Fitting a nanobody to the loops of a Rib/alpha-like domain

How do you hold a protein by loops that offer small side chains, exposed backbone and scattered charges? A binder has to cover the greasy patches while still supplying partners for the polar groups it buries. That is the problem posed by this site on a Rib/alpha-like domain-containing protein from Limosilactobacillus balticus.

Our target: DKYAPEGQTINTKTGVVPDPADGIKNKDELPAGTKYTWKDTPDVSTEGNKPATVVVTYPDGSRDEVPVTVHVTKPSTASD

Our starting nanobody: EVQLVESGGGLVQAGGSLRLSCVASGILVREHDLAWYRQPPGNERDWVATIQDVDTYYADSVKGRFTVSRDNAKNTLYLQMNSLEPEDTATYYCWDMNKDIWGQGTLVTVSS

In silico complex, binder last:
């Protein structure tokens, strides 16, 4: 009964820590009650592609660590 | 209509402190994700600090010196700025992540 969570790139803005669940492409294939957390808070301080790891915790307490990329851009200002 | 109004900026000597306020109307600050950004003269607007629910995050350049907080009774976001440096000189803006709305900014000038 081993699960195979698949990572995907998350788009976010500088200063906005995204929901780790958005980094898992195939959430619908995972059991109900699965939880998603960041292993370490992604670096959203500057623009760029930032490596991060989503921890997928299943209802039985077992875990997978899924590498993802967080793509960070600056938010639009009023002058845009 | 949603409005954010910053205040508390001014001229301060290096090493000093200021508290910035961002007073909200049309939203409840306890229900929104909010952040502070700053735009130094002649530069792009850079991220400073974020409050998302109970979590706070800071840019490395301000970590340990600045604290972001909410006062839900006054519907206000604060930025406490301590140990100010000339490099902190900028116009400071608050931003509502949920509405994508900016305030008009408050100028902070830190003299050496």
């Amino acid at each position: 009964d081993k699960y195979a969570p698949e990572g995907q790139t998350i788009n976010t803005k500088t200063g906005v820590v995204p929901d780790p669940a958005d980094g898992i492409k195939n959430k619908d294939e995972l059991p109900a009650g699965t939880k998603y957390t960041w292993k370490d808070t992604p670096d959203v301080s500057t623009e760029g592609n930032k490596p991060a790891t989503v921890v997928v915790t299943y209802p039985d307490g077992s875990r997978d660590e899924v590498p993802v990329t967080v793509h960070v851009t600056k938010p639009s200002t009023a002058s845009d | 209509e949603v409005q954010l109004v910053e205040s508390g900026g001014g001229l301060v000597q290096a090493g000093g402190s200021l508290r910035l306020s961002c007073v909200a109307s049309g939203i409840l600050v306890r229900e929104h994700d909010l952040a502070w950004y700053r735009q130094p003269p002649g530069n792009e607007r850079d991220w400073v600090a974020t409050i998302q629910d109970v979590d706070t995050y800071y840019a490395d350049s301000v970590k340990g010196r600045f604290t972001v907080s909410r006062d839900n009774a006054k519907n206000t976001l604060y930025l406490q700025m301590n140990s100010l440096e000339p490099e902190d000189t900028a116009t400071y803006y608050c931003w509502d992540m949920n509405k994508d709305i900016w305030g008009q900014g408050t100028l902070v000038t830190v003299s050496s």

Numbering runs sequentially along each chain, rather than by an antibody scheme. Nobody has measured binding here, so every structure and effect we discuss is a computed prediction.

At the start, the binder's CDR2 lies along target Gly15 and Val17, its CDR3 covers Val16 and Pro75, and its framework reaches from Thr14 across to Lys74 and Thr77. Mutations are always in the binder, and each variant is built on and compared with the reference, our best design so far.

1. We begin with Gln52Arg, and the predicted interaction with the target suffers badly. Gln52, in CDR2, hydrogen-bonds to the backbone of target Val17; with arginine, the model cannot place the binder reliably. A long, charged side chain probably cannot stand in for the neutral amide here.

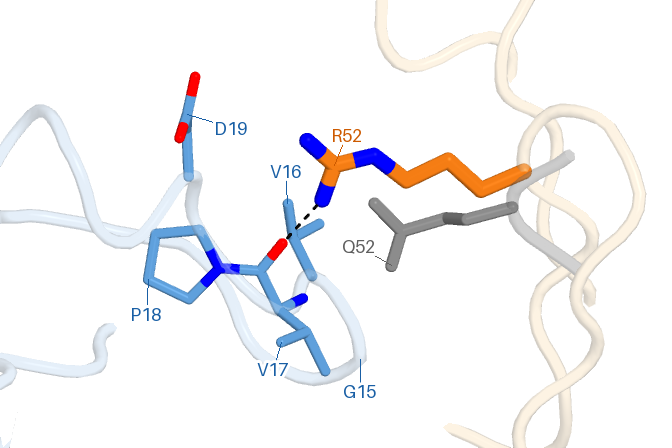
Gln52Arg beside target Gly15 through Asp19, with the old side chain gray, the new one orange and the target blue, as in all the close-ups. Each close-up shows one of several predicted models, with close polar atoms joined by dashes; only those that persist from model to model count as bonds in the text.

2. Next come Tyr57Gln and Asp100Leu: a large loss in predicted affinity. In the reference, CDR2's Tyr57 rests against target Val17 and Thr41, while CDR3's Asp100 only grazes Ser76. The variant has no dependable pose, and we cannot divide the blame between the lost ring and the lost charge.

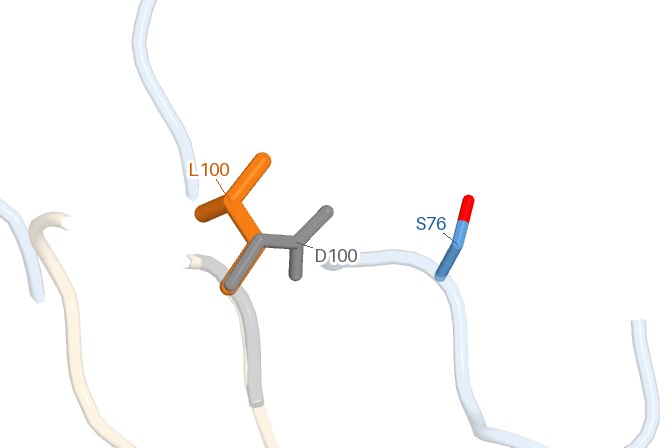
Asp100Leu near target Ser76, with the variant laid onto the earlier design's pose.

3. The Thr50Ser, Tyr57Ile variant is a keeper, predicted to bind better, and becomes the reference. In CDR2, serine retains threonine's hydrogen bond to the target's Gly15 backbone but gives up the packing there. Ile57 merely brushes Gly15, Val17 and Val44. Meanwhile, binder Gln52 gains packing on Val17, and framework Tyr37 gains a hydrogen bond to Thr14. Perhaps the two smaller side chains let their neighbours settle closer.

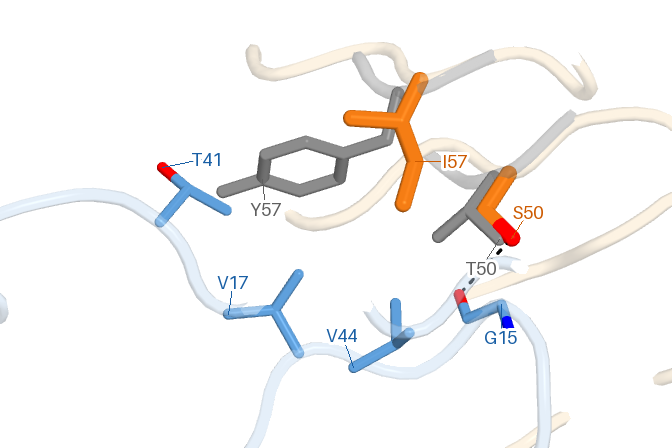
Tyr57Ile and Thr50Ser with target Gly15, Val17, Thr41 and Val44.

4. With Gln52Phe, the binder is expected to bind far less avidly. Glutamine now lies against target Val16 and Val17 as well as bonding to the Val17 backbone, and phenylalanine leaves no credible pose. A ring might seem to suit two valines, but it cannot make that hydrogen bond.

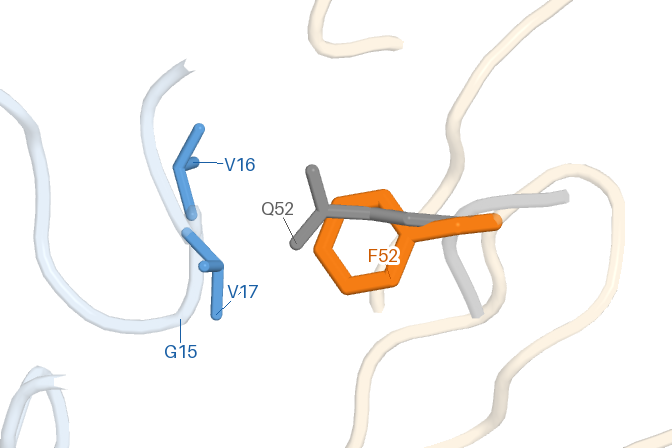
Gln52Phe with target Gly15, Val16 and Val17.

5. Once Ser50Tyr and Ile57Leu are made, the modelled grip is much looser than the reference's. Ser50 had bonded to the target's Gly15 backbone, with Ile57 lightly touching nearby; now the binding geometry is uncertain. Tyrosine may be too large for so close an approach, though leucine could contribute too.

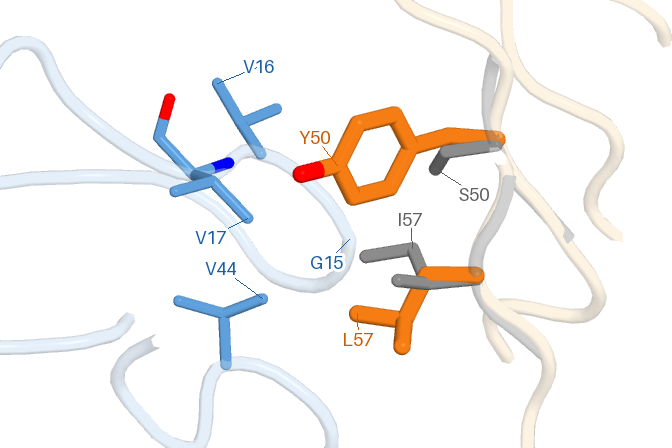
Ser50Tyr and Ile57Leu near target Gly15 through Val17 and Val44, with the variant laid onto the earlier design's pose.

6. Now take Ile57Val with Met97Leu, where the computed interaction suffers greatly. Valine keeps only a faint touch on target Gly15, losing those on Val17 and Val44. In CDR3, leucine sits against Val16 as methionine did. Such modest contact changes do not explain so large a fall.

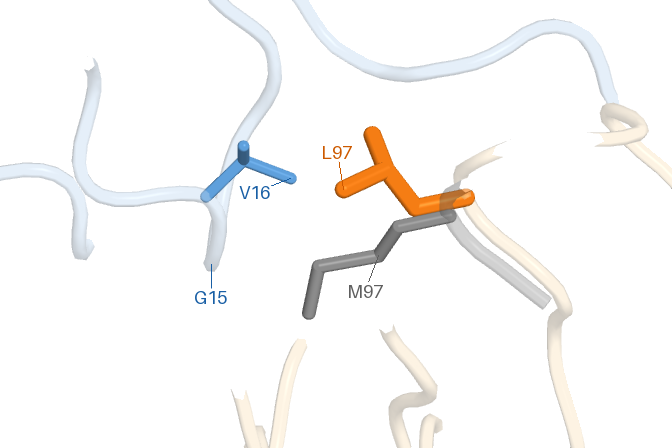
Met97Leu with target Gly15 and Val16.

7. Gln52Arg, this time on the Ser50, Ile57 reference, gives a steep loss in predicted affinity. Glutamine's packing on target Val16 and Val17 and its backbone bond give way to an unresolved pose. The trimmed CDR2 apparently accommodates arginine no better.

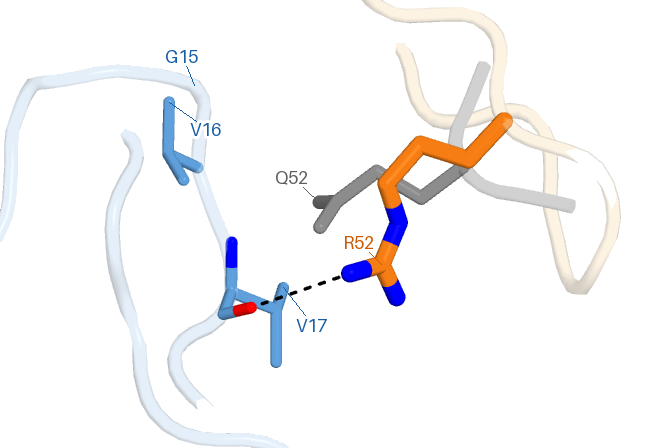
Gln52Arg with target Gly15, Val16 and Val17.

8. The Trp95Glu, Met97Ile variant is one to drop, predicted to bind far worse. CDR3's Trp95 had spanned target Lys13, Val16 and Pro75. Glutamate exchanges that for a salt bridge to Lys13, which binder Asp100 also engages, while Ile97 stays on Val16. Hydrogen bonds from binder Tyr37 to Thr14 and Trp102 to the Ser76 backbone disappear. Exposed charge pairs are probably poor compensation for a broad, buried ring.

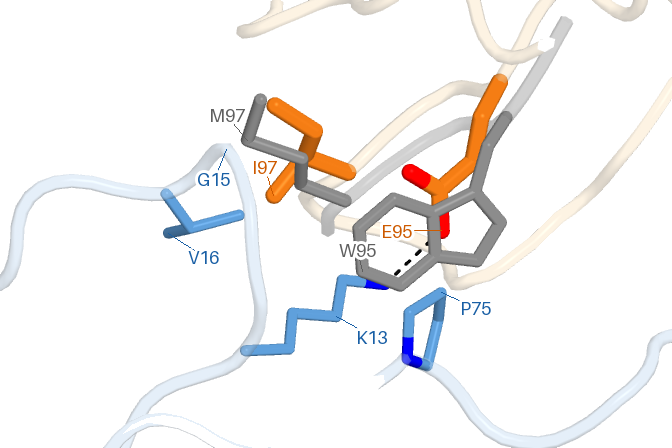
Trp95Glu and Met97Ile with target Lys13, Gly15, Val16 and Pro75.

9. With Met97Phe, the binder may well bind more avidly, according to the model, and we have a new reference. Phenylalanine keeps methionine's contact with target Val16 and adds Lys13. Lysine's stem is hydrocarbon, so a ring can plausibly lie against both.

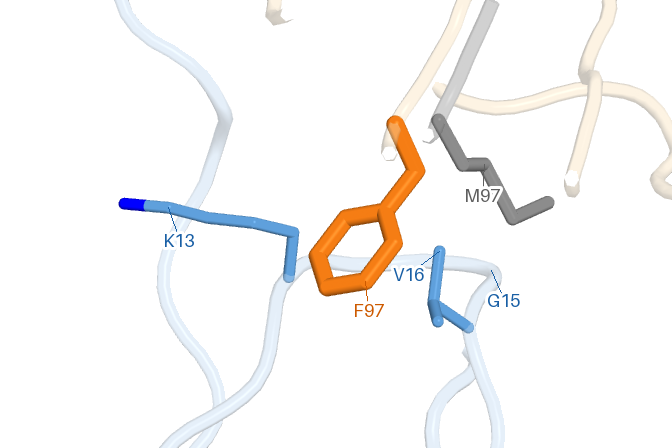
Met97Phe with target Lys13, Gly15 and Val16.

10. Once Asp33Asn and Ser50Ala are made, the predicted grip loosens sharply. Position 33, in CDR1, only skims target Val16 either way. Ala50 rests on Gly15 but lacks the hydroxyl to bond with its backbone, and binder Gln52 loses its packing on Val16. I suspect the missing hydroxyl, although the lost charge is not tested separately.

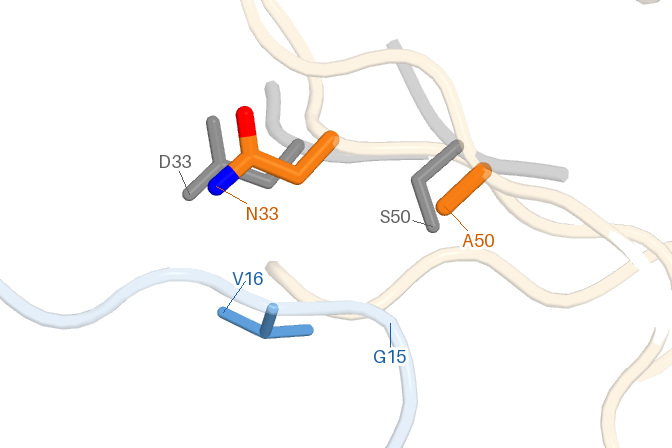
Ser50Ala and Asp33Asn with target Gly15 and Val16.

11. With Ile57Ala and Asp100Tyr, the modelled interaction suffers severely. In this reference, Ile57 sits against target Gly15, and Asp100 skirts Pro75 and Ser76. The variant finds no trustworthy placement, so either the shortened side chain or the acid's replacement could be responsible.

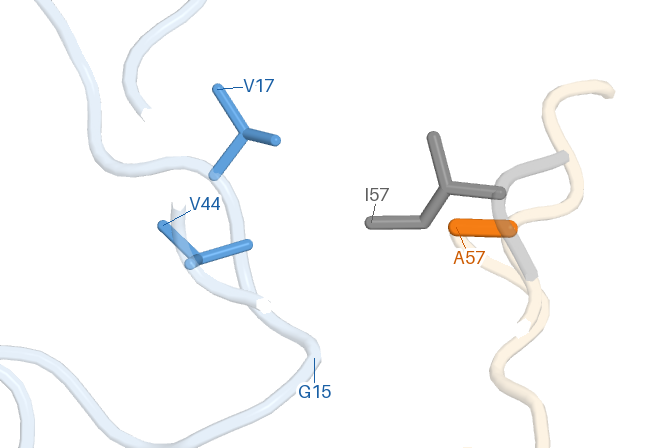
Ile57Ala with target Gly15, Val17 and Val44.

12. Phe97Val with Asp100Glu brings a gain in predicted affinity and takes over as the reference. Valine stays on target Val16 but lets go of Lys13, and Glu100 has no lasting contact where aspartate grazed Pro75 and Ser76. Binder Trp95 also loses Val16, and Tyr37 loses a hydrogen bond to Thr14. These contacts do not account for the gain.

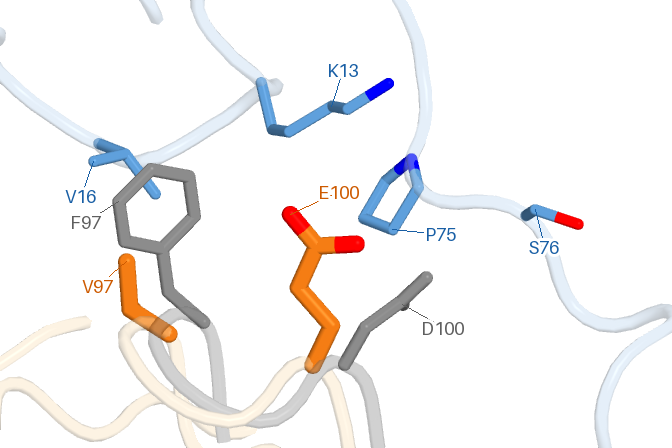
Phe97Val and Asp100Glu with target Lys13, Val16, Pro75 and Ser76.

13. The Val97Leu, Glu100Trp variant is predicted to bind much worse, so we drop it. Leucine covers target Val16 as valine did, and tryptophan reaches Lys13, where glutamate held nothing. Binder Tyr37 regains its Thr14 bond, and Trp102 adds packing on Ser76. Notice that extra contacts need not mean a better prediction.

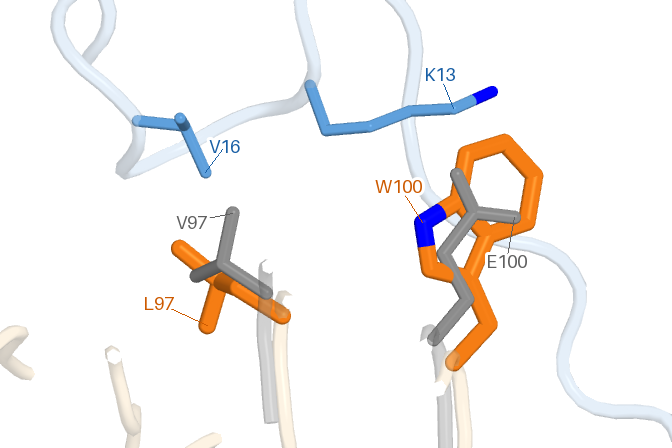
Val97Leu and Glu100Trp with target Lys13 and Val16.

14. With Glu100Leu alone, the binder is expected to bind less avidly. Neither side chain touches the target steadily, and binder Tyr37 recovers its Thr14 bond, so the contacts offer no explanation. An acid may suit this seemingly exposed position better than a hydrophobe.

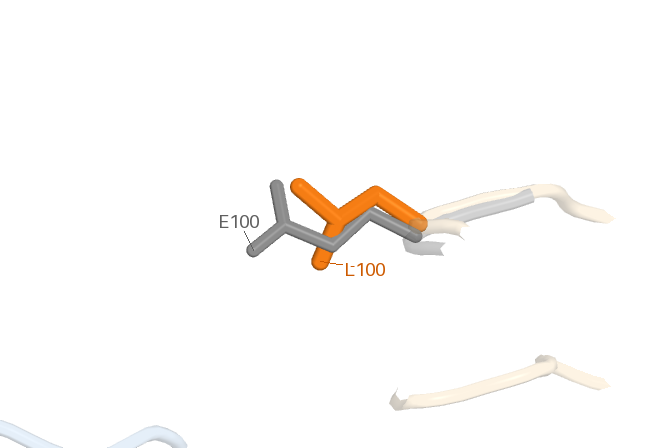
Glu100Leu, with no target residue close enough to be drawn.

15. Once Gln52Lys and Ile57Leu are made, the computed grip is looser than the reference's. Lysine just reaches target Val17, forfeiting glutamine's backbone bond and its packing on both valines. Leucine trades firm contact with Gly15 for glancing ones with Gly15, Val17 and Val44. Binder Glu44 also comes near target Glu47, a likely repulsion.

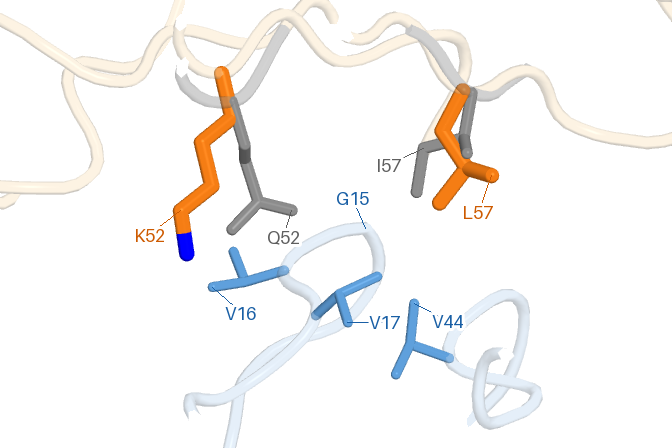
Gln52Lys and Ile57Leu with target Gly15 through Val17 and Val44.

16. With Ile57Val and Trp95Tyr, the predicted interaction suffers heavily. Valine weakens the contact with target Gly15, and tyrosine keeps Pro75 but loses Lys13. Both side chains shrink, and each may fall short of the surface it used to cover.

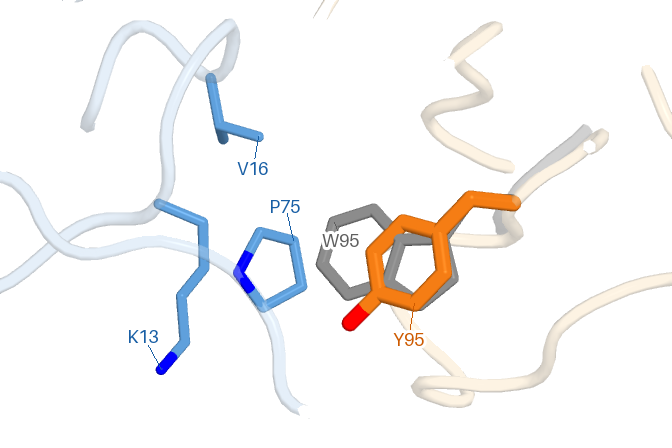
Trp95Tyr with target Lys13, Val16 and Pro75.

Our best design is therefore variant 12, carrying Thr50Ser, Tyr57Ile, Met97Val and Asp100Glu. Its interface is confidently modelled, and it is predicted to bind far better than the start.

Its sequence: EVQLVESGGGLVQAGGSLRLSCVASGILVREHDLAWYRQPPGNERDWVASIQDVDTIYADSVKGRFTVSRDNAKNTLYLQMNSLEPEDTATYYCWDVNKEIWGQGTLVTVSS

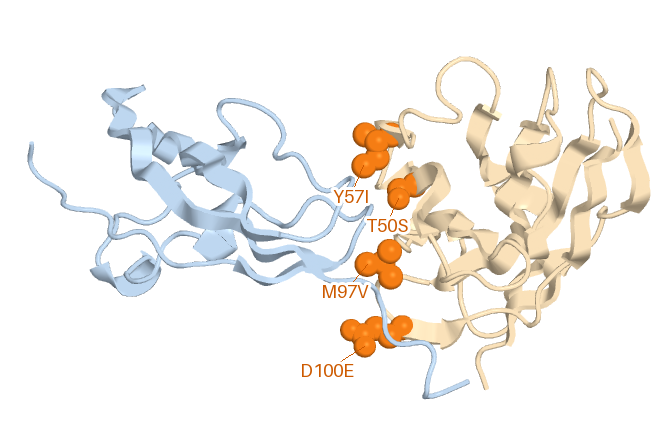
The whole final complex, with the target pale blue, the binder pale orange and the side chains that differ from the start as orange spheres.

So what does this target want? Along its Gly15 to Val17 stretch, the predictions favor compact backbone partners: a small hydroxyl at binder position 50 and glutamine at 52, with isoleucine at 57 beside them. In CDR3, they favor tryptophan at 95, spanning target Lys13 and Pro75, and a hydrophobe at 97 against Val16. Valine and phenylalanine each feature in a gain there, while leucine and isoleucine appear only in losing pairs. Position 100 does best as an acid, even without a steady contact.

The framework, never mutated here, carries the rest. Its aromatic Tyr37, Trp47 and Trp102 cover the target around Thr14, Ser45 and Pro75 to Thr77, with Tyr37 and Trp102 also bonding to backbone. Binder Glu44 and Asp46 pair with target Lys74, and binder Arg45 with Asp80.

The predictions argue against a positive charge or a ring at 52 and a hydrophobe at 100. More tentatively, since these mutations came in pairs, they discourage adding bulk or losing the hydroxyl at 50, replacing isoleucine at 57, and shrinking the tryptophan at 95.